The target was a lysozyme inhibitor LprI family protein from Neisseriaceae, and the sequence used may be only one domain of it. The binder was an antibody Fv, made of a heavy and a light variable domain. No binding was measured: the structures were modelled, and each outcome is a prediction from a model's own reading of the interface. Residues are numbered sequentially along each chain, not by an antibody numbering scheme.

Target sequence: MFALSLSAPARAYDVEIYVDPRCKGLEGIDLADCSFHLREKAEADMKKLYRRAKAYTARKRHLRESQKLWEKFAQYECASQSLSSYAAIDFSFCYVRKMQHREKEIRRMYLYGADE
Starting binder sequence: VH: EVQLVESGPALVKPTQTLTLTCSFSGFSLNRPGDIVSWIRQPPGKALEWLALINLGINPDYITYSSSLKTRLTISKDTSKSQVVLTMTNMDPVDTATYYCARVFYIEDENAYNFTLWGRGTLVTVSS VL: QPVLTQPPSASGTPGQRVTISCSGSSSNIGSNGVSWYQQVPGTAPKLLIYGNSKRRSGVPDRFSGSKSATSASLAISGLQSEDEADYYCAAYDNSLNAPSVFGGGTKLTVL

Here is the predicted structure of the unmutated complex.
């Protein structure tokens, strides 16, 4: 059983916490808001890229299944931290990085030759 | 932009069960560490906290107002990015604007901060 | 009776400084961080201050919060007409195990 009180003990003490440079210098709720905005934008960008890849690729089923598996993996990997509200910030930054990497993979594997 | 939107009936008869839905827009209901709460405000009166759910992987953490806990159930539907509140045995004193809000908990301060509120939905319980 | 006690009203003229008090106990304000919400009539509350004195981004620095013992205070300097609203303090209550108990609210009038 996990409780809300298991927040990361202040991010100043947790050297595993990555802070995206776009949110540098923010603390507390401002940092949380920034991280959530970055995740939301990245999710929107991924959705747009996925639609483009789906329209272009001859491998539509492969794309759909690989994306489904990738999403499950990324959510579990990024959610391995504590259940505190700072864990939601960590999740957001982790997931943004996962999406950026996955976008490169989608372009390489499903949009190769699709430029312009 | 992230928005929370409450939906449900505007009118409920005494003894009926109220079901309210909090919908998130802006692409994410983040399961790990996201916290959603319900708060109500009777017309012209103060805010009253009702219930809270911390959206986690294993399992969700849920707390209720002690005076109302036998009447309240909060749950999530992550496939629809929704949080649902039910409140049984409604009474005219339960007439209020009901809000859902996103919460940020700060352990060092032991404080729950309602960082983003929906517009609220007025529920009238008429006899 | 609200767990946190606020004056029901407060007033000031433009440019003045107004303070709104919030009186609690050792089980809430005395042990835990205080937050302040602004509610313009007909709208949802907005979080202004958290952690006793931390301003949320976008909140003018003429809003400030403080805490002493089991009481908290919200101060508004350089009062402006748009500051007319209801103000609520909130804190966790240890004895009720309540994530938030709210004050009764203070209606601020700008004269």
């Amino acid at each position: 059983m996990f409780a809300l009180s298991l927040s990361a003990p202040a991010r100043a003490y947790d050297v595993e916490i990555y802070v995206d440079p776009r949110c540098k210098g923010l603390e507390g709720i401002d940092l949380a808001d920034c991280s959530f905005h970055l995740r939301e934008k990245a999710e929107a960008d991924m959705k747009k890229l996925y639609r483009r890849a789906k329209a272009y690729t001859a491998r539509k089923r492969h794309l759909r299944e690989s994306q489904k598996l990738w999403e499950k993996f990324a959510q579990y990997e990024c959610a391995s931290q504590s259940l505190s509200s700072y864990a939601a910030i960590d999740f957001s930054f982790c997931y943004v990085r996962k999406m950026q990497h996955r976008e490169k993979e989608i372009r390489r594997m499903y949009l190769y030759g699709a430029d312009e | 932009e992230v928005q929370l939107v409450e939906s449900g009936p505007a009118l409920v008869k005494p003894t009926q069960t109220l079901t309210l839905t909090c919908s998130f827009s802006g692409f994410s209901l983040n399961r790990p560490g996201d916290i959603v709460s319900w708060i109500r405000q009777p017309p012209g009166k103060a805010l009253e906290w009702l219930a809270l759910i911390n959206l986690g992987i294993n399992p969700d953490y849920i707390t209720y107002s002690s005076s109302l806990k036998t009447r309240l159930t909060i749950s999530k539907d992550t496939s629809k990015s929704q949080v649902v509140l039910t409140m049984t045995n409604m009474d005219p004193v339960d007439t209020a604007t009901y809000y859902c809000a996103r919460v940020f908990y700060i352990e060092d301060e032991n404080a729950y901060n309602f960082t983003l509120w929906g517009r609220g939905t007025l529920v009238t319980v008429s006899s | 009776q609200p767990v946190l006690t606020q004056p029901p009203s407060a007033s000031g003229t433009p440019g003045q400084r107004v303070t709104i008090s919030c009186s609690g106990s050792s089980s809430n304000i005395g042990s835990n961080g205080v937050s302040w919400y602004q509610q313009v009539p007909g709208t949802a509350p907005k979080l202004l201050i958290y952690g006793n004195s931390k301003r949320r981004s976008g909140v003018p620095d003429r809003f400030s919060g403080s805490k002493s013992a089991t009481s908290a205070s919200l101060a508004i300097s350089g009062l402006q007409s748009e500051d007319e609203a209801d103000y609520y303090c909130a804190a966790y209550d240890n004895s009720l195990n309540a994530p938030s108990v709210f004050g009764g609210g203070t209606k601020l009038t700008v004269l």

The site on the target combined helical residues, among them Ile29, Asp30, Ala32, Asp33, Phe36, Arg39, Glu40, Glu43, Gln75, Tyr76, Ala79 and Phe91, with loop residues that included Gly28, Ser82, Leu83, Ser85 and Tyr86. It therefore offered greasy and aromatic surface, charges of both signs, and exposed loop backbone. In the starting model, heavy Phe104 of CDR-H3 lay against target Ile29, Ala32, Ser85, Tyr86 and Ile89. Heavy Pro32 of CDR-H1 touched target Ala79 and Phe91, and heavy Arg102 of CDR-H3 covered target Phe36 but sat near the like-charged Arg39. On the light chain, Tyr50 hydrogen-bonded to the backbone of target Ile29, and Arg56 formed a salt bridge with target Asp33.

The first round combined heavy Gly26→Leu in CDR-H1 with Phe104→Tyr/Glu107→Asp in CDR-H3. The complex formed by the target and the binder bearing these edits was predicted to be about as tight as with the parent sequence, which was kept. Tyr104 held target Ile29, Ala32 and Ile89 but lost Ser85 and Tyr86, while Asp107 gained contact with Ser85. The binding pose also moved, so the separate effects could not be read.

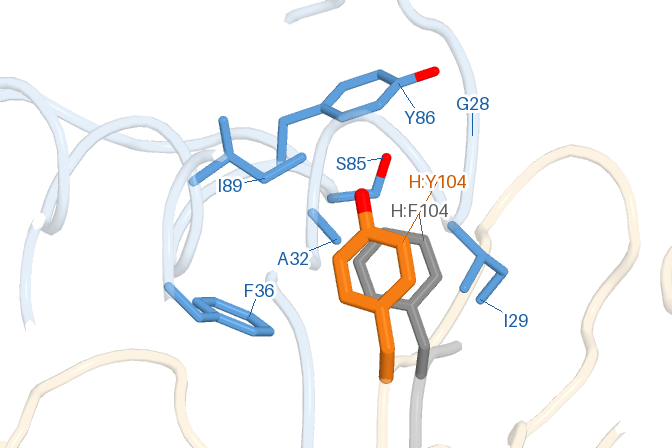
Heavy Phe104→Tyr, with the old side chain in gray, the new one in orange and target residues Gly28, Ile29, Ala32, Phe36, Ser85, Tyr86 and Ile89 in blue. Throughout, dashed lines are the polar contacts of just the one model drawn; the text goes by what most predictions agree on, which may be fewer bonds.

The next round made one edit, heavy Pro32→Tyr in CDR-H1. With it made, the binder was expected to bind the target about equally well, and the parent sequence stayed. Pro32 had touched target Ala79 and Phe91; Tyr32 kept only Ala79. Elsewhere, heavy Phe27 came to rest on target Arg39, and heavy Arg102 moved away from that same like-charged residue. These small changes may have offset one another.

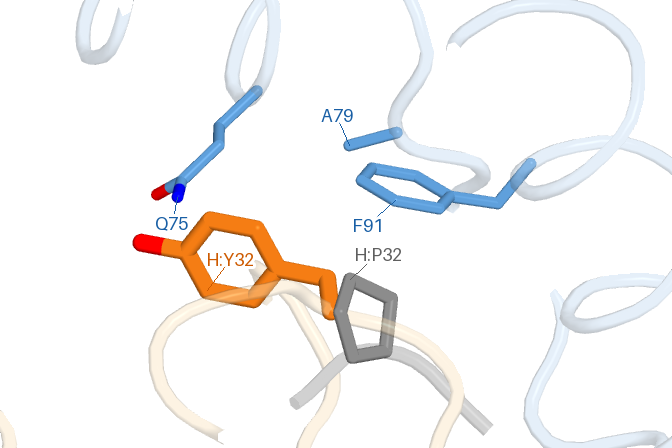
Heavy Pro32→Tyr, shown with target residues Gln75, Ala79 and Phe91.

Heavy Ser28→Asp in CDR-H1 was then joined to Arg102→Pro/Phe104→Trp in CDR-H3. Together they left the binder a weaker one, by prediction, and were not carried forward. The model could not place any of the three new side chains reliably, so the contacts gave no clear reason. Proline did remove the positive charge at 102, but no single edit could be blamed.

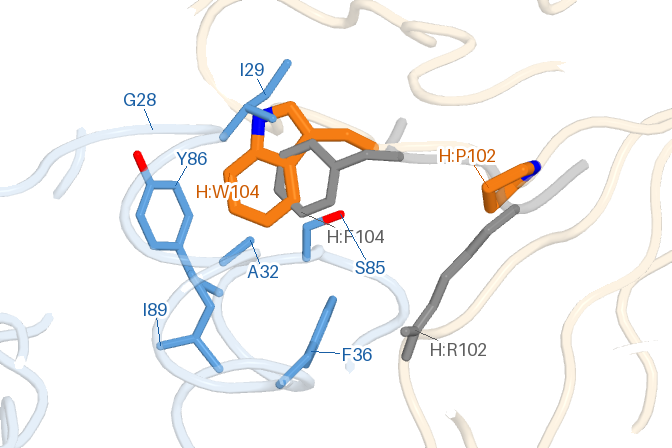
Heavy Phe104→Trp and Arg102→Pro, shown with target residues Gly28, Ile29, Ala32, Phe36, Ser85, Tyr86 and Ile89.

Heavy Pro32→Tyr returned in the following round, now with Asp34→Glu, also in CDR-H1, and Phe104→Leu in CDR-H3. The complex formed with this binder was predicted to be tighter than with the parent sequence, and all three edits were carried forward. Tyr32 now touched target Ala79, Ser80 and Phe91, and its side chain hydrogen-bonded to the backbone of Ser80 and Gln81. Glu34 and Leu104 both lay on target Phe36, and heavy Arg102 exchanged its place near Arg39 for a salt bridge with target Asp33. As Pro32→Tyr alone had made no clear difference, the gain probably needed at least one of its partners; which one was not resolved.

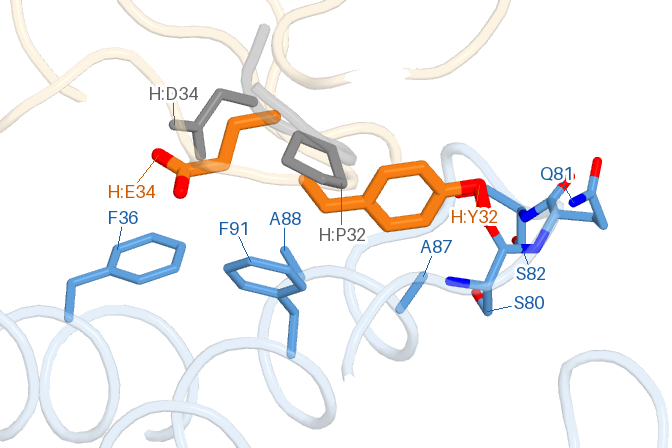
Heavy Pro32→Tyr and Asp34→Glu, shown with target residues Phe36, Ser80, Gln81, Ser82, Ala87, Ala88 and Phe91.

In CDR-H2, the next edit was heavy Asn58→Leu. If it were made, the binder would be expected to bind about equally well, so the parent sequence was unchanged. The Asn58 side chain had hydrogen-bonded to the backbone of target Ser80, whereas Leu58 rested on target Gln81. A polar contact was apparently traded for a nonpolar one of similar worth.

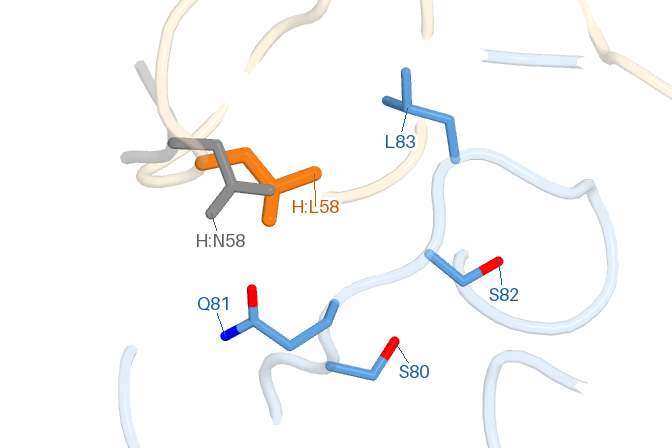
Heavy Asn58→Leu, shown with target residues Ser80, Gln81, Ser82 and Leu83.

Heavy Glu107→Arg, in CDR-H3, came next. The edit left the binder a stronger one in the prediction and became part of the parent sequence. Glu107 had leaned on target Tyr13. Arg107 instead lay against target Ser85, bonded to it through its own backbone, and reached the backbone of Leu83 with its side chain. Neighboring Ile106 and Asp108 gained contacts with Tyr86 and Ser85 respectively, although Tyr32 lost its bond to Ser80. The longer, hydrogen-bonding arginine probably suited this exposed loop.

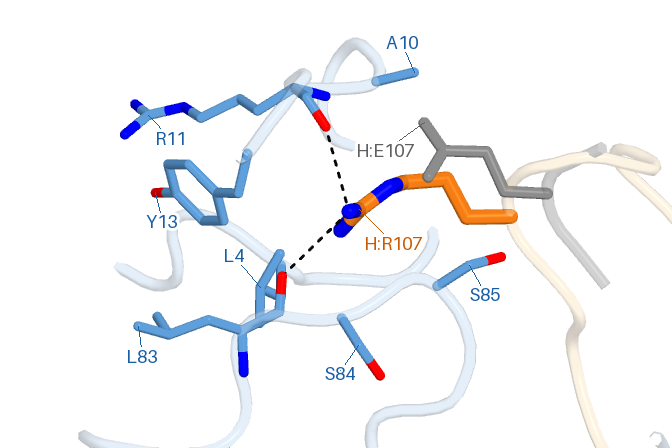
Heavy Glu107→Arg, shown with target residues Leu4, Ala10, Arg11, Tyr13, Leu83, Ser84 and Ser85.

One position earlier in CDR-H3, heavy Ile106→Val was tried. The complex formed with this binder was predicted to be looser, and the parent sequence was retained. Ile106 had covered target Ile29 and Tyr86, but Val106 made only slight contact with Ile29 and Ser85. Arg107 lost its bond to Leu83, and Asp108 let go of Ser85. Valine is smaller, which probably left the loop less well supported.

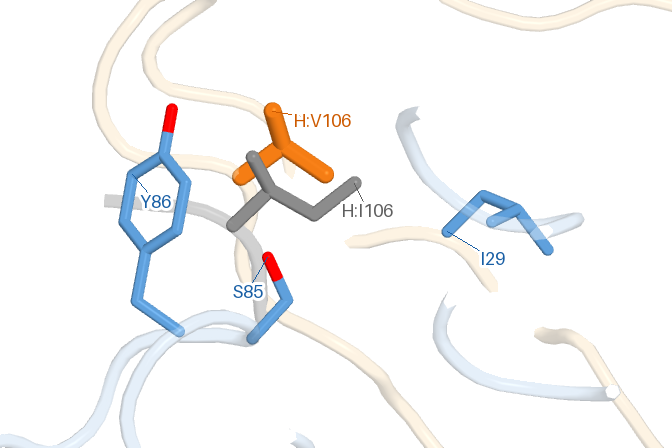
Heavy Ile106→Val, shown with target residues Ile29, Ser85 and Tyr86.

A further round joined heavy Gly26→Lys in CDR-H1, Leu55→Tyr in CDR-H2 and Tyr105→Arg in CDR-H3. If all three were made, the binder would be expected to bind about as well as before, and none was adopted. The new side chains made little or no contact with the target. The pose moved, however: heavy Arg31 gained a salt bridge with target Glu43, while heavy Asn30 lost its contacts with Arg39 and Gln75. Those exchanges may roughly have balanced.

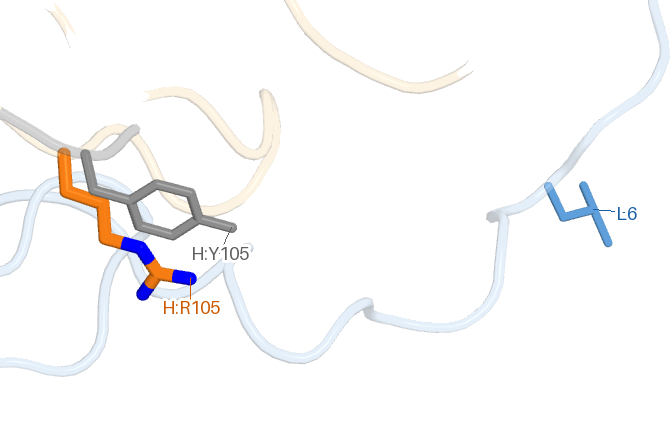
Heavy Tyr105→Arg, shown with target residue Leu6.

Heavy Ser28→Pro in CDR-H1 and Leu104→Ile in CDR-H3 were next combined with light Tyr50→His, a framework edit. This set left the binder a much weaker one, according to the prediction, and was dropped. Ile104 kept target Phe36 and added Ile29 and Ala32, yet His50 lost both the hydrogen bond to the Ile29 backbone and the contact with Gly28. The pose also moved, costing contacts made by Asn30 and Tyr32. The three edits could not be separated here.

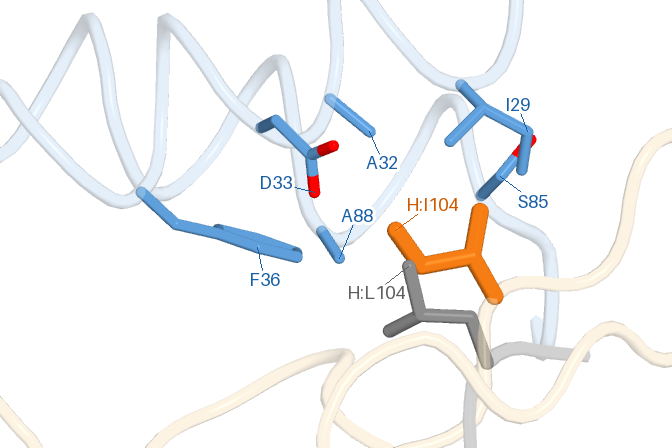
Heavy Leu104→Ile, shown with target residues Ile29, Ala32, Asp33, Phe36, Ser85 and Ala88.

Heavy Arg102→Lys tested a smaller positive side chain in CDR-H3. The complex formed with this binder was predicted to be looser, so the parent sequence stood. Arg102 had paired with target Asp33 and covered Phe36; Lys102 lost the salt bridge and kept only a trace of Phe36. Positive charge alone was apparently not enough, and arginine's larger side chain probably mattered.

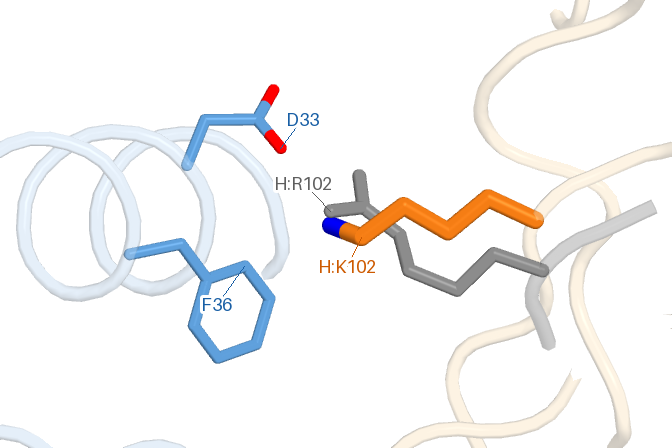
Heavy Arg102→Lys, shown with target residues Asp33 and Phe36.

The same position was then stripped of its side chain by heavy Arg102→Gly. If this edit were made, the binder would be expected to bind worse, and it was not kept. Gly102 made no lasting contact with the target, so both the salt bridge to Asp33 and the cover over Phe36 disappeared. The pose moved too, and Asn30 and Tyr32 lost contacts. The missing charge and bulk probably account for much of the loss.

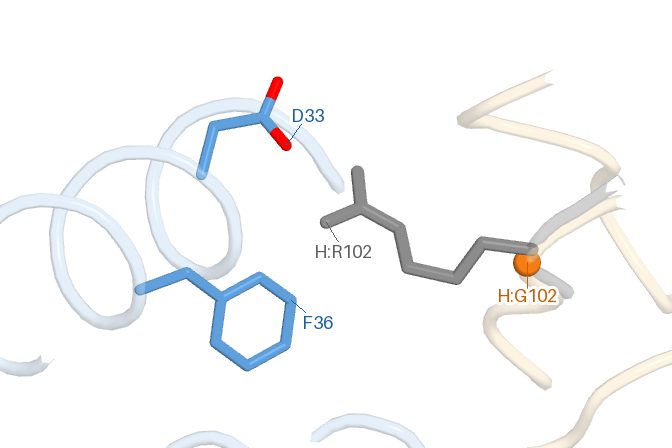
Heavy Arg102→Gly, shown with target residues Asp33 and Phe36.

Light Tyr50→Ile was next made by itself. It left the binder a much weaker one, by prediction, and the parent sequence was kept. Tyr50 had rested on target Gly28 and Ile29 while its side chain hydrogen-bonded to the Ile29 backbone. Isoleucine has no polar group to replace that bond, a likely part of the loss, though the model could not place Ile50 reliably.

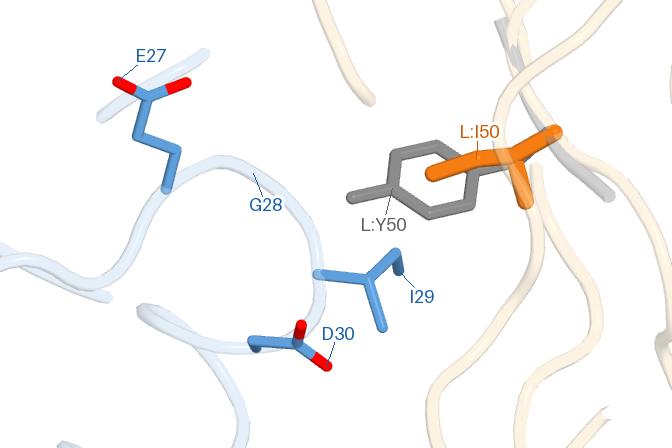
Light Tyr50→Ile, shown with target residues Glu27, Gly28, Ile29 and Asp30.

Heavy Gly26→Pro in CDR-H1 was then combined with Arg102→Ala/Arg107→Lys in CDR-H3. The complex formed with this binder was predicted to be far looser, and the edits were discarded. Ala102 and Lys107 held no lasting contact, which removed the salt bridge to target Asp33 and the bonds to Leu83 and Ser85. New contacts with Leu83 from heavy Ile35, Asn54 and Tyr61 did not compensate. Loss of Arg102 had already been unfavorable alone, but the share owed to Lys107 remained unknown.

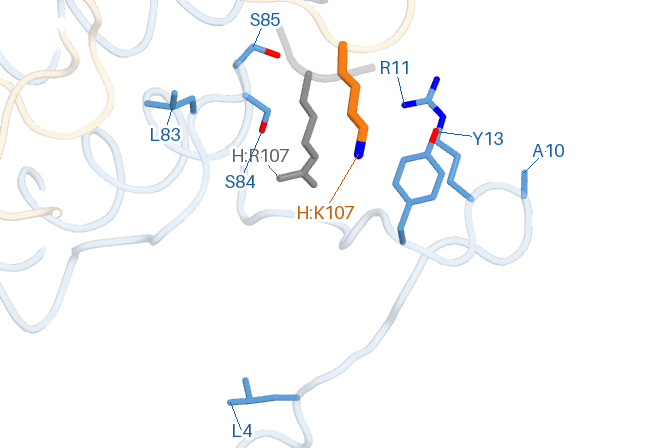
Heavy Arg107→Lys, shown with target residues Leu4, Ala10, Arg11, Tyr13, Leu83, Ser84 and Ser85.

Near the end of CDR-H3, heavy Asn113→Asp was made alone. If it were made, the binder would be expected to bind better, and it was carried forward. The contacts did not explain this: Asn113 had rested on target Ile29, Asp113 only grazed it, and Ile106 also lost Ile29.

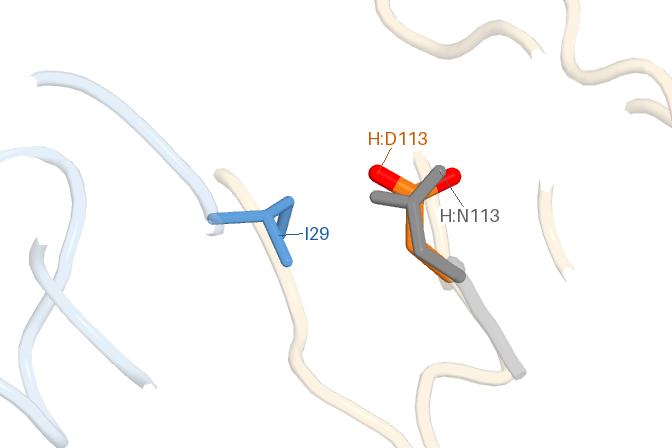
Heavy Asn113→Asp, shown with target residue Ile29.

That sequence was the overall best, predicted to bind far better than the starting design, with moderate confidence in its interface. It differed from the start by heavy Pro32→Tyr/Asp34→Glu/Phe104→Leu/Glu107→Arg/Asn113→Asp.

Final binder sequence: VH: EVQLVESGPALVKPTQTLTLTCSFSGFSLNRYGEIVSWIRQPPGKALEWLALINLGINPDYITYSSSLKTRLTISKDTSKSQVVLTMTNMDPVDTATYYCARVLYIRDENAYDFTLWGRGTLVTVSS VL: QPVLTQPPSASGTPGQRVTISCSGSSSNIGSNGVSWYQQVPGTAPKLLIYGNSKRRSGVPDRFSGSKSATSASLAISGLQSEDEADYYCAAYDNSLNAPSVFGGGTKLTVL

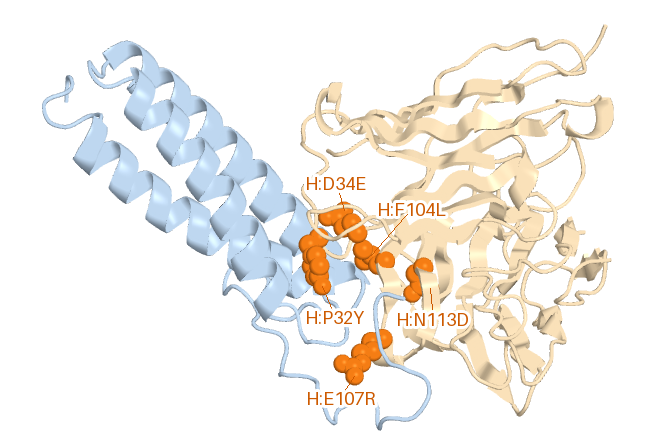
The whole final complex, with the target in pale blue, the binder in pale orange and the side chains that differ from the start as orange spheres.

For this target, the predictions most clearly favored two side chains. Light Tyr50 should stay a tyrosine, able to cover target Gly28 and Ile29 and bond to the Ile29 backbone; isoleucine was costly alone, and histidine appeared in a set that also failed badly. Heavy Arg102 should stay an arginine, pairing with target Asp33 over Phe36, since lysine and glycine each weakened the predicted binding. Heavy Ile106 was favored over the smaller valine. Arginine at heavy 107 was favored over glutamate beside the Ser85 loop, with lysine doubtful because it was tried only in company. Tyrosine at heavy 32, glutamate at 34 and leucine at 104 were favored as a set, not individually. Aspartate at heavy 113 was favored for reasons the contacts leave open, while heavy 58 tolerated either asparagine or leucine. The main things to avoid were losing the positive charge or bulk at heavy 102 and losing the hydrogen-bonding tyrosine at light 50.